# Side-chain requirements for a minibinder against PmgM

Target, PmgM: MSSEPQSMTAAEYRAETETEEDIHRAVVEWADRQAQTHPALELLFHVPNGGSRHLAEAVKLKAMGTRQGVPDLLLPVPRGDKIGLALELKSASGRLRPKQAWWLRELRSSGWAVAVAYTFSEARKVLTRYINADGFGQSLDLSNAKEPGHV

Starting binder, 77 residues: MSVKEEIISEVEKVVEEIESGKDISKDEIIERLARVFSKSGSREDAFIFRFAVTIIKDYPKEETADFLKKLLRYLKA

Folding the sequences together gives this model.
Amino acid sequence: MSSEPQSMTAAEYRAETETEEDIHRAVVEWADRQAQTHPALELLFHVPNGGSRHLAEAVKLKAMGTRQGVPDLLLPVPRGDKIGLALELKSASGRLRPKQAWWLRELRSSGWAVAVAYTFSEARKVLTRYINADGFGQSLDLSNAKEPGHV
Amino acid sequence: MSVKEEIISEVEKVVEEIESGKDISKDEIIERLARVFSKSGSREDAFIFRFAVTIIKDYPKEETADFLKKLLRYLKA
Repeated sequence: MSSEPQSMTAAEYRAETETEEDIHRAVVEWADRQAQTHPALELLFHVPNGGSRHLAEAVKLKAMGTRQGVPDLLLPVPRGDKIGLALELKSASGRLRPKQAWWLRELRSSGWAVAVAYTFSEARKVLTRYINADGFGQSLDLSNAKEPGHV
Repeated sequence: MSVKEEIISEVEKVVEEIESGKDISKDEIIERLARVFSKSGSREDAFIFRFAVTIIKDYPKEETADFLKKLLRYLKA
């Protein structure tokens, strides 16, 4: 029989089909459970609404100065040639806003791995691939972002 | 004492001071952590420190303590 539903909690299943907030909650809960075996996930940081002005300054983005559009999740643990992972979460119908797309591009050019996830399963796969990146001789290109629909 | 142990010890002290209600400023926390992290030649430690500074600046000290406890679990793993 199908093994896929049995590998998810009920909350994780709902996050596959529901709002961006549901996806956020499922990622937090999953990462908390996985941190015992993947300590890097202890440092997965959820950026609040309104962003982080000081983060922009700390990662060489001072001139931008804006709190708006900072990715939802930041993992400041280096893997391979990347200094951290920035992950934006969207509902299945969501699109990157211009400021979000701009932040992801700036972080990527500053040495971050960047990605956009539209389901919990996508977010889990991105995080798992990043924390397990071995040697970083492999390209860690997570550019599955959809372009903003109205831009 | 190794550099990692010095970092862990100082982070533990900062957490204890915050949770005990001591009047310790964000600038003092940053300076104390800078002193121990600067002893590391690790690129990872340098970046983790810069990220911690961001958290300290953007959040109340109580939420900073929660992050620092997570950092301790990471460092001790």

The site combined a hydrophobic patch on the target (Leu43, Phe45, Leu74, Pro76, Pro78, Ile83 and Trp112) with a polar loop around Ser52 and His54 and a helical edge at Pro39, Ala40 and Glu42. The binder met it with helix 3, helix 4 and the loop between them. Nothing was tested at the bench: all structures and effects on binding were computed. Each trial applied one or more substitutions to the running best, initially the starting binder, and was compared with it.

## The binding faces of helices 3 and 4

Trial 1 introduced D58N, and the predicted effect was negative. In binder helix 3, Asp58 had hydrogen-bonded to target Ser52 and His54, whereas the variant could not be placed reliably. Asparagine is similar in size but neutral, with a donor in place of one acceptor, which suggested that this loop favored a carboxylate.

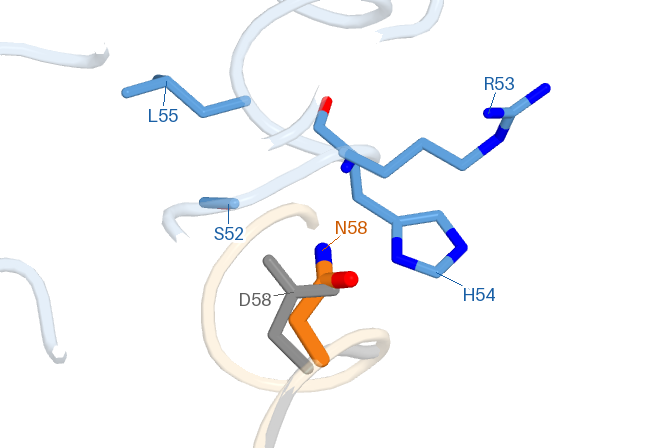
D58N laid onto the earlier pose near target Ser52 and His54, with the old side chain gray, the new one orange and target residues blue. These views use one predicted model apiece and draw its polar contacts as dashes; the description keeps to bonds found in a majority of the models.

Trial 2 combined F51M, K70S and Y74H, with a negative predicted effect. Binder Phe51 had nestled among target Phe45, Leu55, Leu74 and Pro76. On helix 4, Lys70 had touched target Glu42, and Tyr74 had covered target Pro39, Ala40, Leu43 and Val77. No dependable binding mode emerged, and the loss could not be assigned to one substitution.

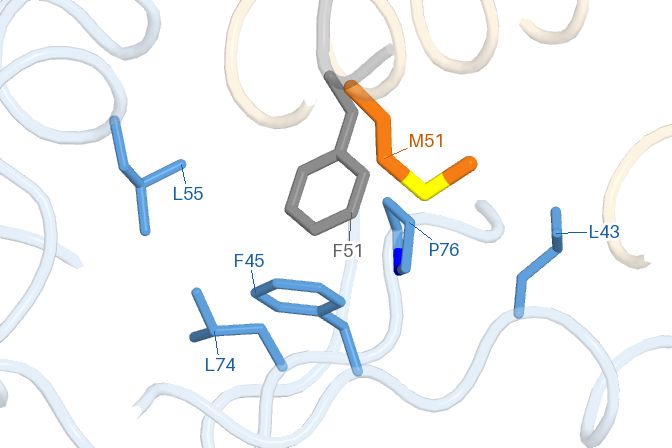
F51M laid onto the earlier pose near target Phe45, Leu55, Leu74 and Pro76.

For Y74F alone, in trial 3, the prediction was also negative, and the binder's placement became uncertain. Only a hydroxyl was removed from the ring lying against target Pro39 and Leu43. No hydrogen bond to the target had been seen for that group, so the contacts did not explain the result.

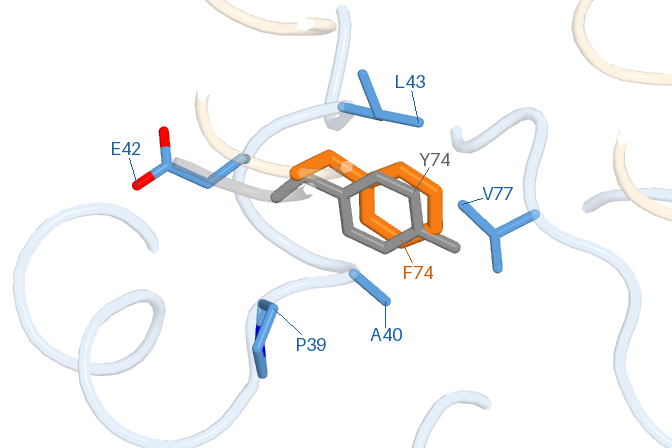
Y74F beside target Pro39, Ala40, Leu43 and Val77.

The L71Q substitution of trial 4 had a negative predicted effect. Binder Leu71, on helix 4, had rested against target Leu43, and the variant lacked a well-defined pose. A polar amide probably suited this hydrophobic contact poorly.

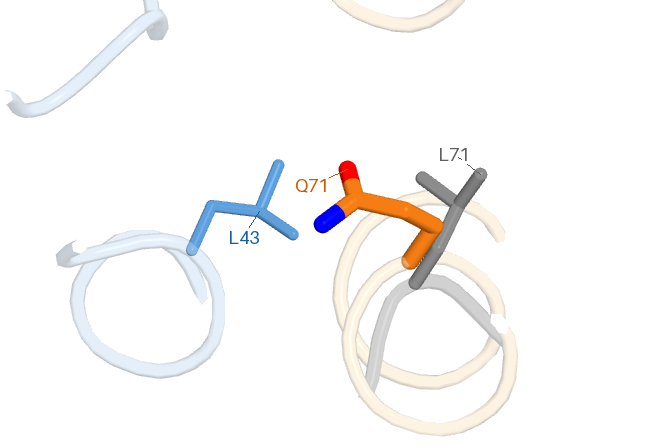
L71Q laid onto the earlier pose beside target Leu43.

Trial 5 tested D58Y, for which the computed effect was negative. Again no trustworthy complex was obtained. A bulky, neutral ring presumably could not reproduce the aspartate's hydrogen bonds to target Ser52 and His54.

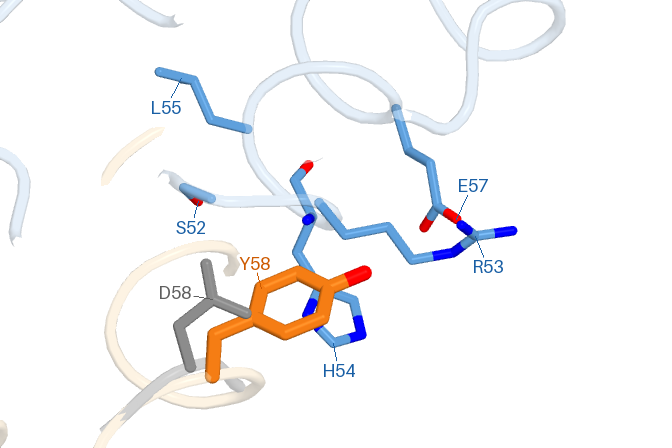
D58Y laid onto the earlier pose near target Ser52, Arg53 and His54.

Together, R43A, F47L and I55M gave a negative prediction in trial 6. Along binder helix 3, Arg43 had grazed target Ile83, Phe47 had contacted target Pro76, Ile83 and Trp112, and Ile55 had met target Phe45. The variant's position was unresolved, and the three contributions could not be separated.

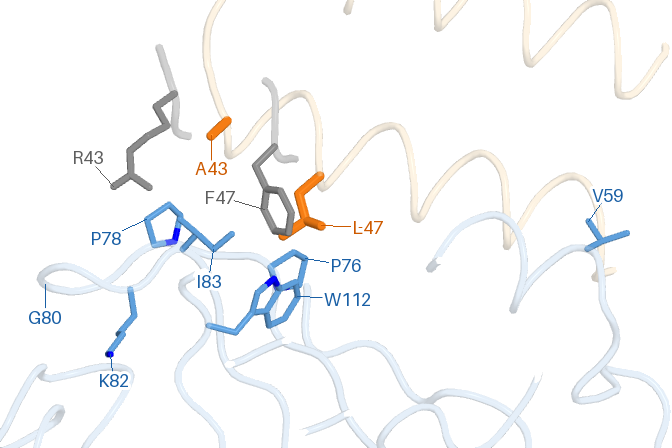
F47L and R43A near target Pro76, Pro78, Ile83 and Trp112.

## The connecting loop and its neighbors

Trial 7 introduced P60S. The predicted effect was positive, and the variant became the running best. Neither residue at this binder loop position held a steady target contact, but nearby Asp58 gained packing against target Ser52. Removing proline's backbone constraint may have let the loop settle more favorably.

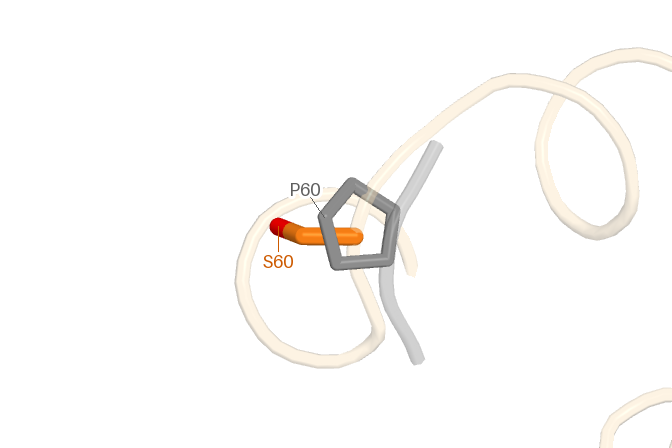
P60S, with no target residue close enough to be drawn.

In trial 8, F47V, I55V and Y59F had a large positive predicted effect, and all were carried forward. Binder Val47 kept the contacts with target Pro76 and Ile83, lost Trp112 and added Pro78. Binder Val55 still touched target Phe45, and Phe59, like the tyrosine before it, lay against target Phe45 and Pro48. Smaller side chains and one fewer hydroxyl may have fitted the hydrophobic surface more closely, although no substitution was isolated.

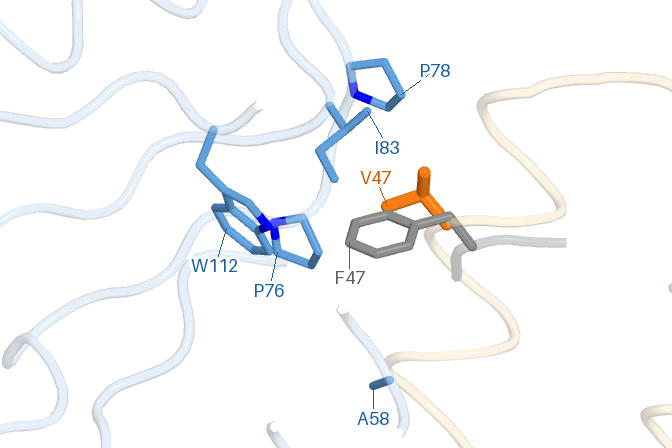
F47V near target Pro76, Pro78, Ile83 and Trp112.

The prediction for E63V, in trial 9, was positive, and the substitution was retained. Glu63 on binder helix 4 had made no lasting target contact, whereas valine reached target Phe45, plausibly extending the nonpolar cover over that ring. Binder Arg43 and Asp58 also gained hydrogen bonds to the backbone of target Lys82 and Arg53, respectively.

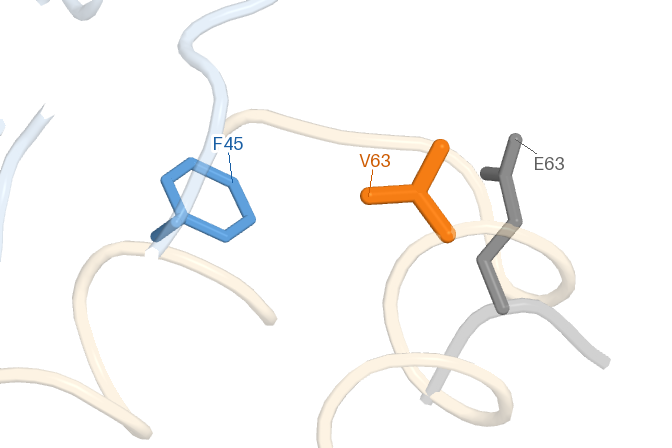
E63V beside target Phe45.

Trial 10 grouped K57R, D58N and Y74F, and the modelled effect was negative. Binder Arg57 lost the lysine's contact with target His54. Binder Asn58 bonded to target Arg67, abandoning the aspartate's network with Ser52, Arg53 and His54, while Phe74 preserved the tyrosine's packing. Binder Thr54 also lost target His54 and Leu55. Disengagement from the polar loop was a likely cause, though two of these substitutions had each been unfavorable alone.

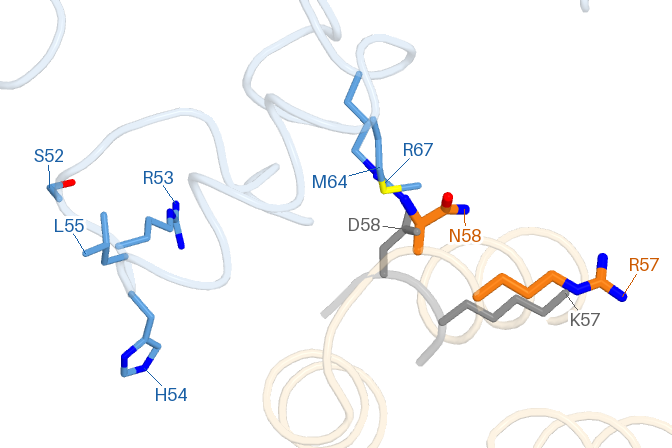
D58N and K57R near target Ser52, Arg53, His54 and Arg67.

## The flanks of helix 3

D45M, T54M and I56T produced a positive predicted effect in trial 11 and entered the running best. Binder Met54 kept the threonine's contacts with target His54 and Leu55 and extended to Ala58. Positions 45 and 56 had no steady target contact before or after. Binder Arg50 newly met target Ala58 and Lys60, while Arg43 lost its bond to target Lys82 and Phe51 lost target Trp112. The methionine's reach offered a plausible explanation, but the credit belonged to the set.

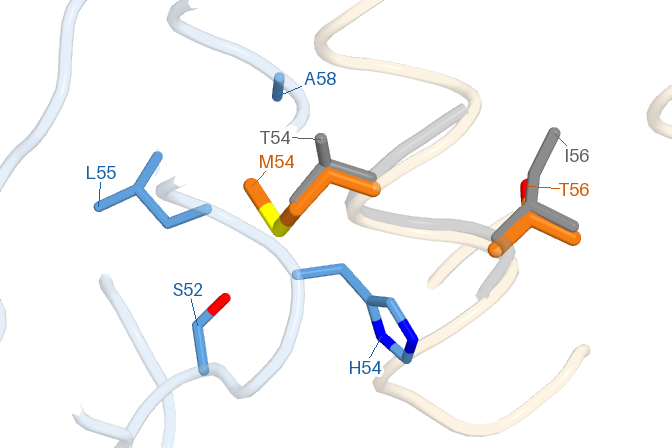
T54M and I56T near target His54, Leu55 and Ala58.

With R43Q, trial 12 returned a negative prediction. Binder Arg43 had lain against target Pro78 and hydrogen-bonded to the backbone of Gly80. Glutamine only brushed target Pro78 and Ile83, and was probably too short to keep that bond.

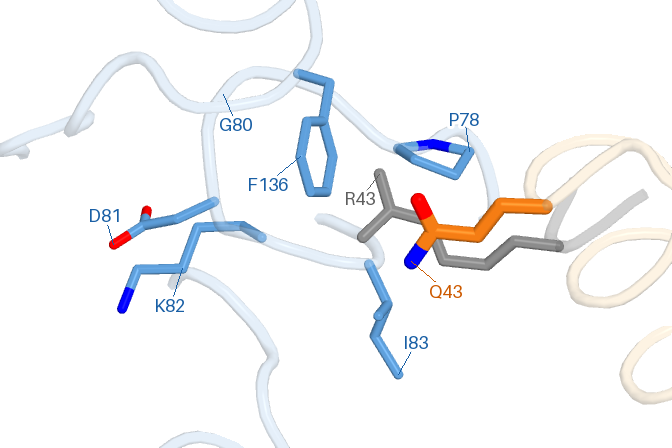
R43Q near target Pro78, Gly80 and Ile83.

Trial 13 made R50N, and its predicted effect was negative. Binder Arg50 had contacted target Ala58 and Lys60 and hydrogen-bonded to the Ala58 backbone. Asparagine held none of these contacts, although binder Phe51 regained target Trp112. The arginine's interactions apparently outweighed any repulsion from the nearby lysine.

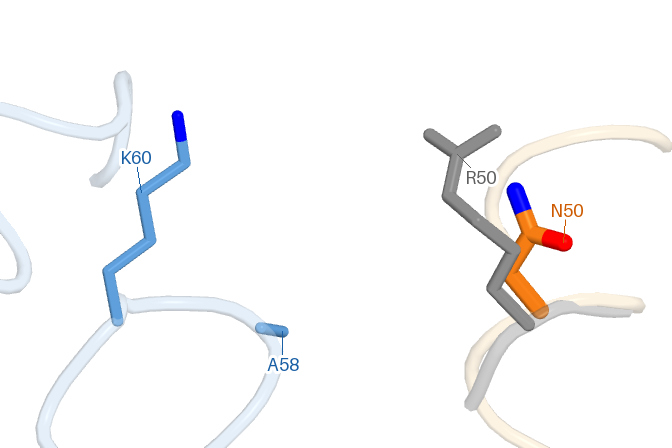
R50N near target Ala58 and Lys60.

## The hydrophobic patch and its rim

The computed effect of F59L, F67Y and L71V in trial 14 was negative. Binder Leu59 kept target Phe45 but exchanged Pro48 and Ser52 for Leu61. Tyr67 and Val71 both stayed on target Leu43, and Tyr67 added Phe45. The binder shifted, with Ser60 and Val63 meeting target Glu57 and Arg50 leaving target Ala58 and Lys60. The new contacts seemingly did not compensate, but no single cause could be identified.

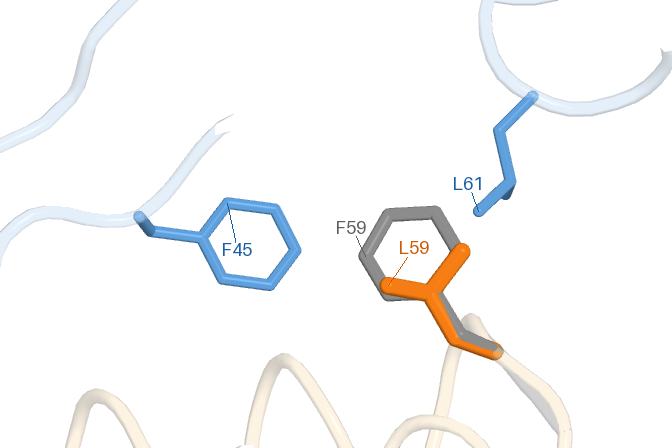
F59L near target Phe45 and Leu61, with the old binder laid onto the new pose.

Trial 15 applied K70R, R73K and A77L, with a negative predicted effect. Binder Arg70 went beyond the lysine's simple contact with target Glu42, forming salt bridges with Asp32 and Glu42 and a hydrogen bond to the Glu42 backbone. Binder Lys73 lost the arginine's salt bridge to Glu42, and Leu77 touched target Pro39 as alanine had. Binder Arg50 again lost its partners, so the gains at the rim may have been offset elsewhere.

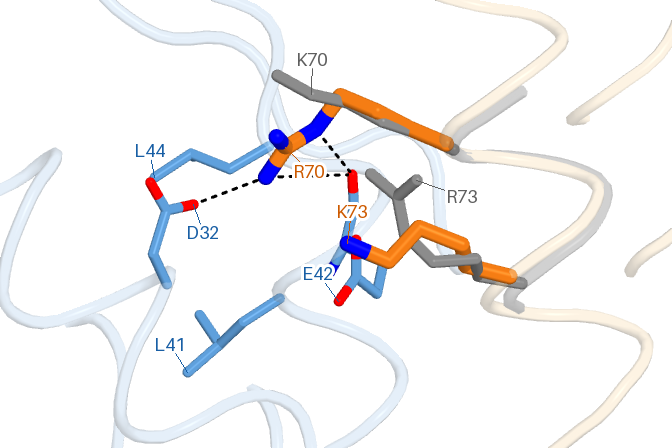
K70R and R73K near target Asp32 and Glu42.

For F51D, in trial 16, the predicted effect was strongly negative. Binder Phe51 had sat among target Phe45, Leu74 and Pro76, and no credible pose was found without it. Aspartate would both remove the ring's packing and put a charge into a nonpolar pocket.

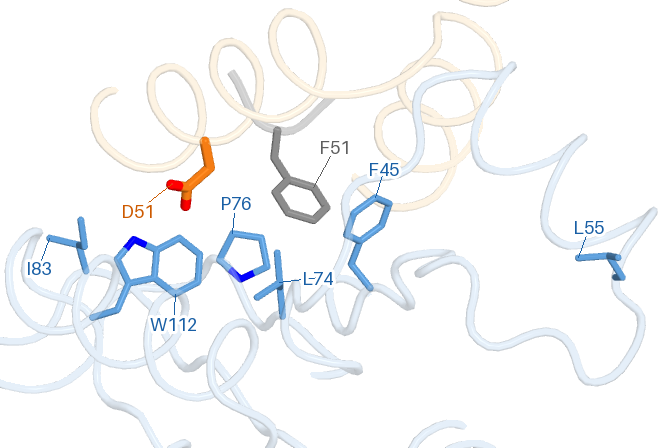
F51D near target Phe45, Leu74 and Pro76.

## The interface as a whole

The overall best design came from trial 11 and carried D45M, F47V, T54M, I55V, I56T, Y59F, P60S and E63V. It was predicted to bind far better than the starting binder, with a confidently modelled interface.

Final binder: MSVKEEIISEVEKVVEEIESGKDISKDEIIERLARVFSKSGSREMAVIFRFAVMVTKDFSKEVTADFLKKLLRYLKA

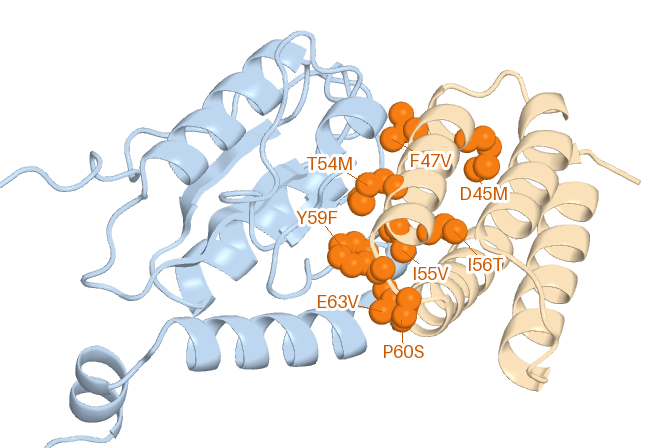
The final complex, with the target pale blue, the binder pale orange and side chains that differ from the start as orange spheres.

The predictions favored a hydrophobic center built on binder Phe51, with Val55, Phe59 and Val63 around target Phe45, and Ile48, Phe67, Leu71 and Tyr74 on target Leu43. Compact Val47 suited the target's Pro76 and Pro78, and the longer Met54 reached target Ala58, though positions 47, 54, 55 and 59 were changed only in groups.

Around this center, the predictions favored a carboxylate at binder position 58 for the target's Ser52–His54 loop, arginines at 43 and 50 to reach the target backbone, and serine over proline at 60. Binder Lys70 and Arg73 faced target Glu42 with complementary charge. The changes predicted to be worth avoiding were a charge at 51, a polar amide at 71, asparagine or tyrosine at 58, shorter side chains at 43 or 50, and removal of the Tyr74 hydroxyl.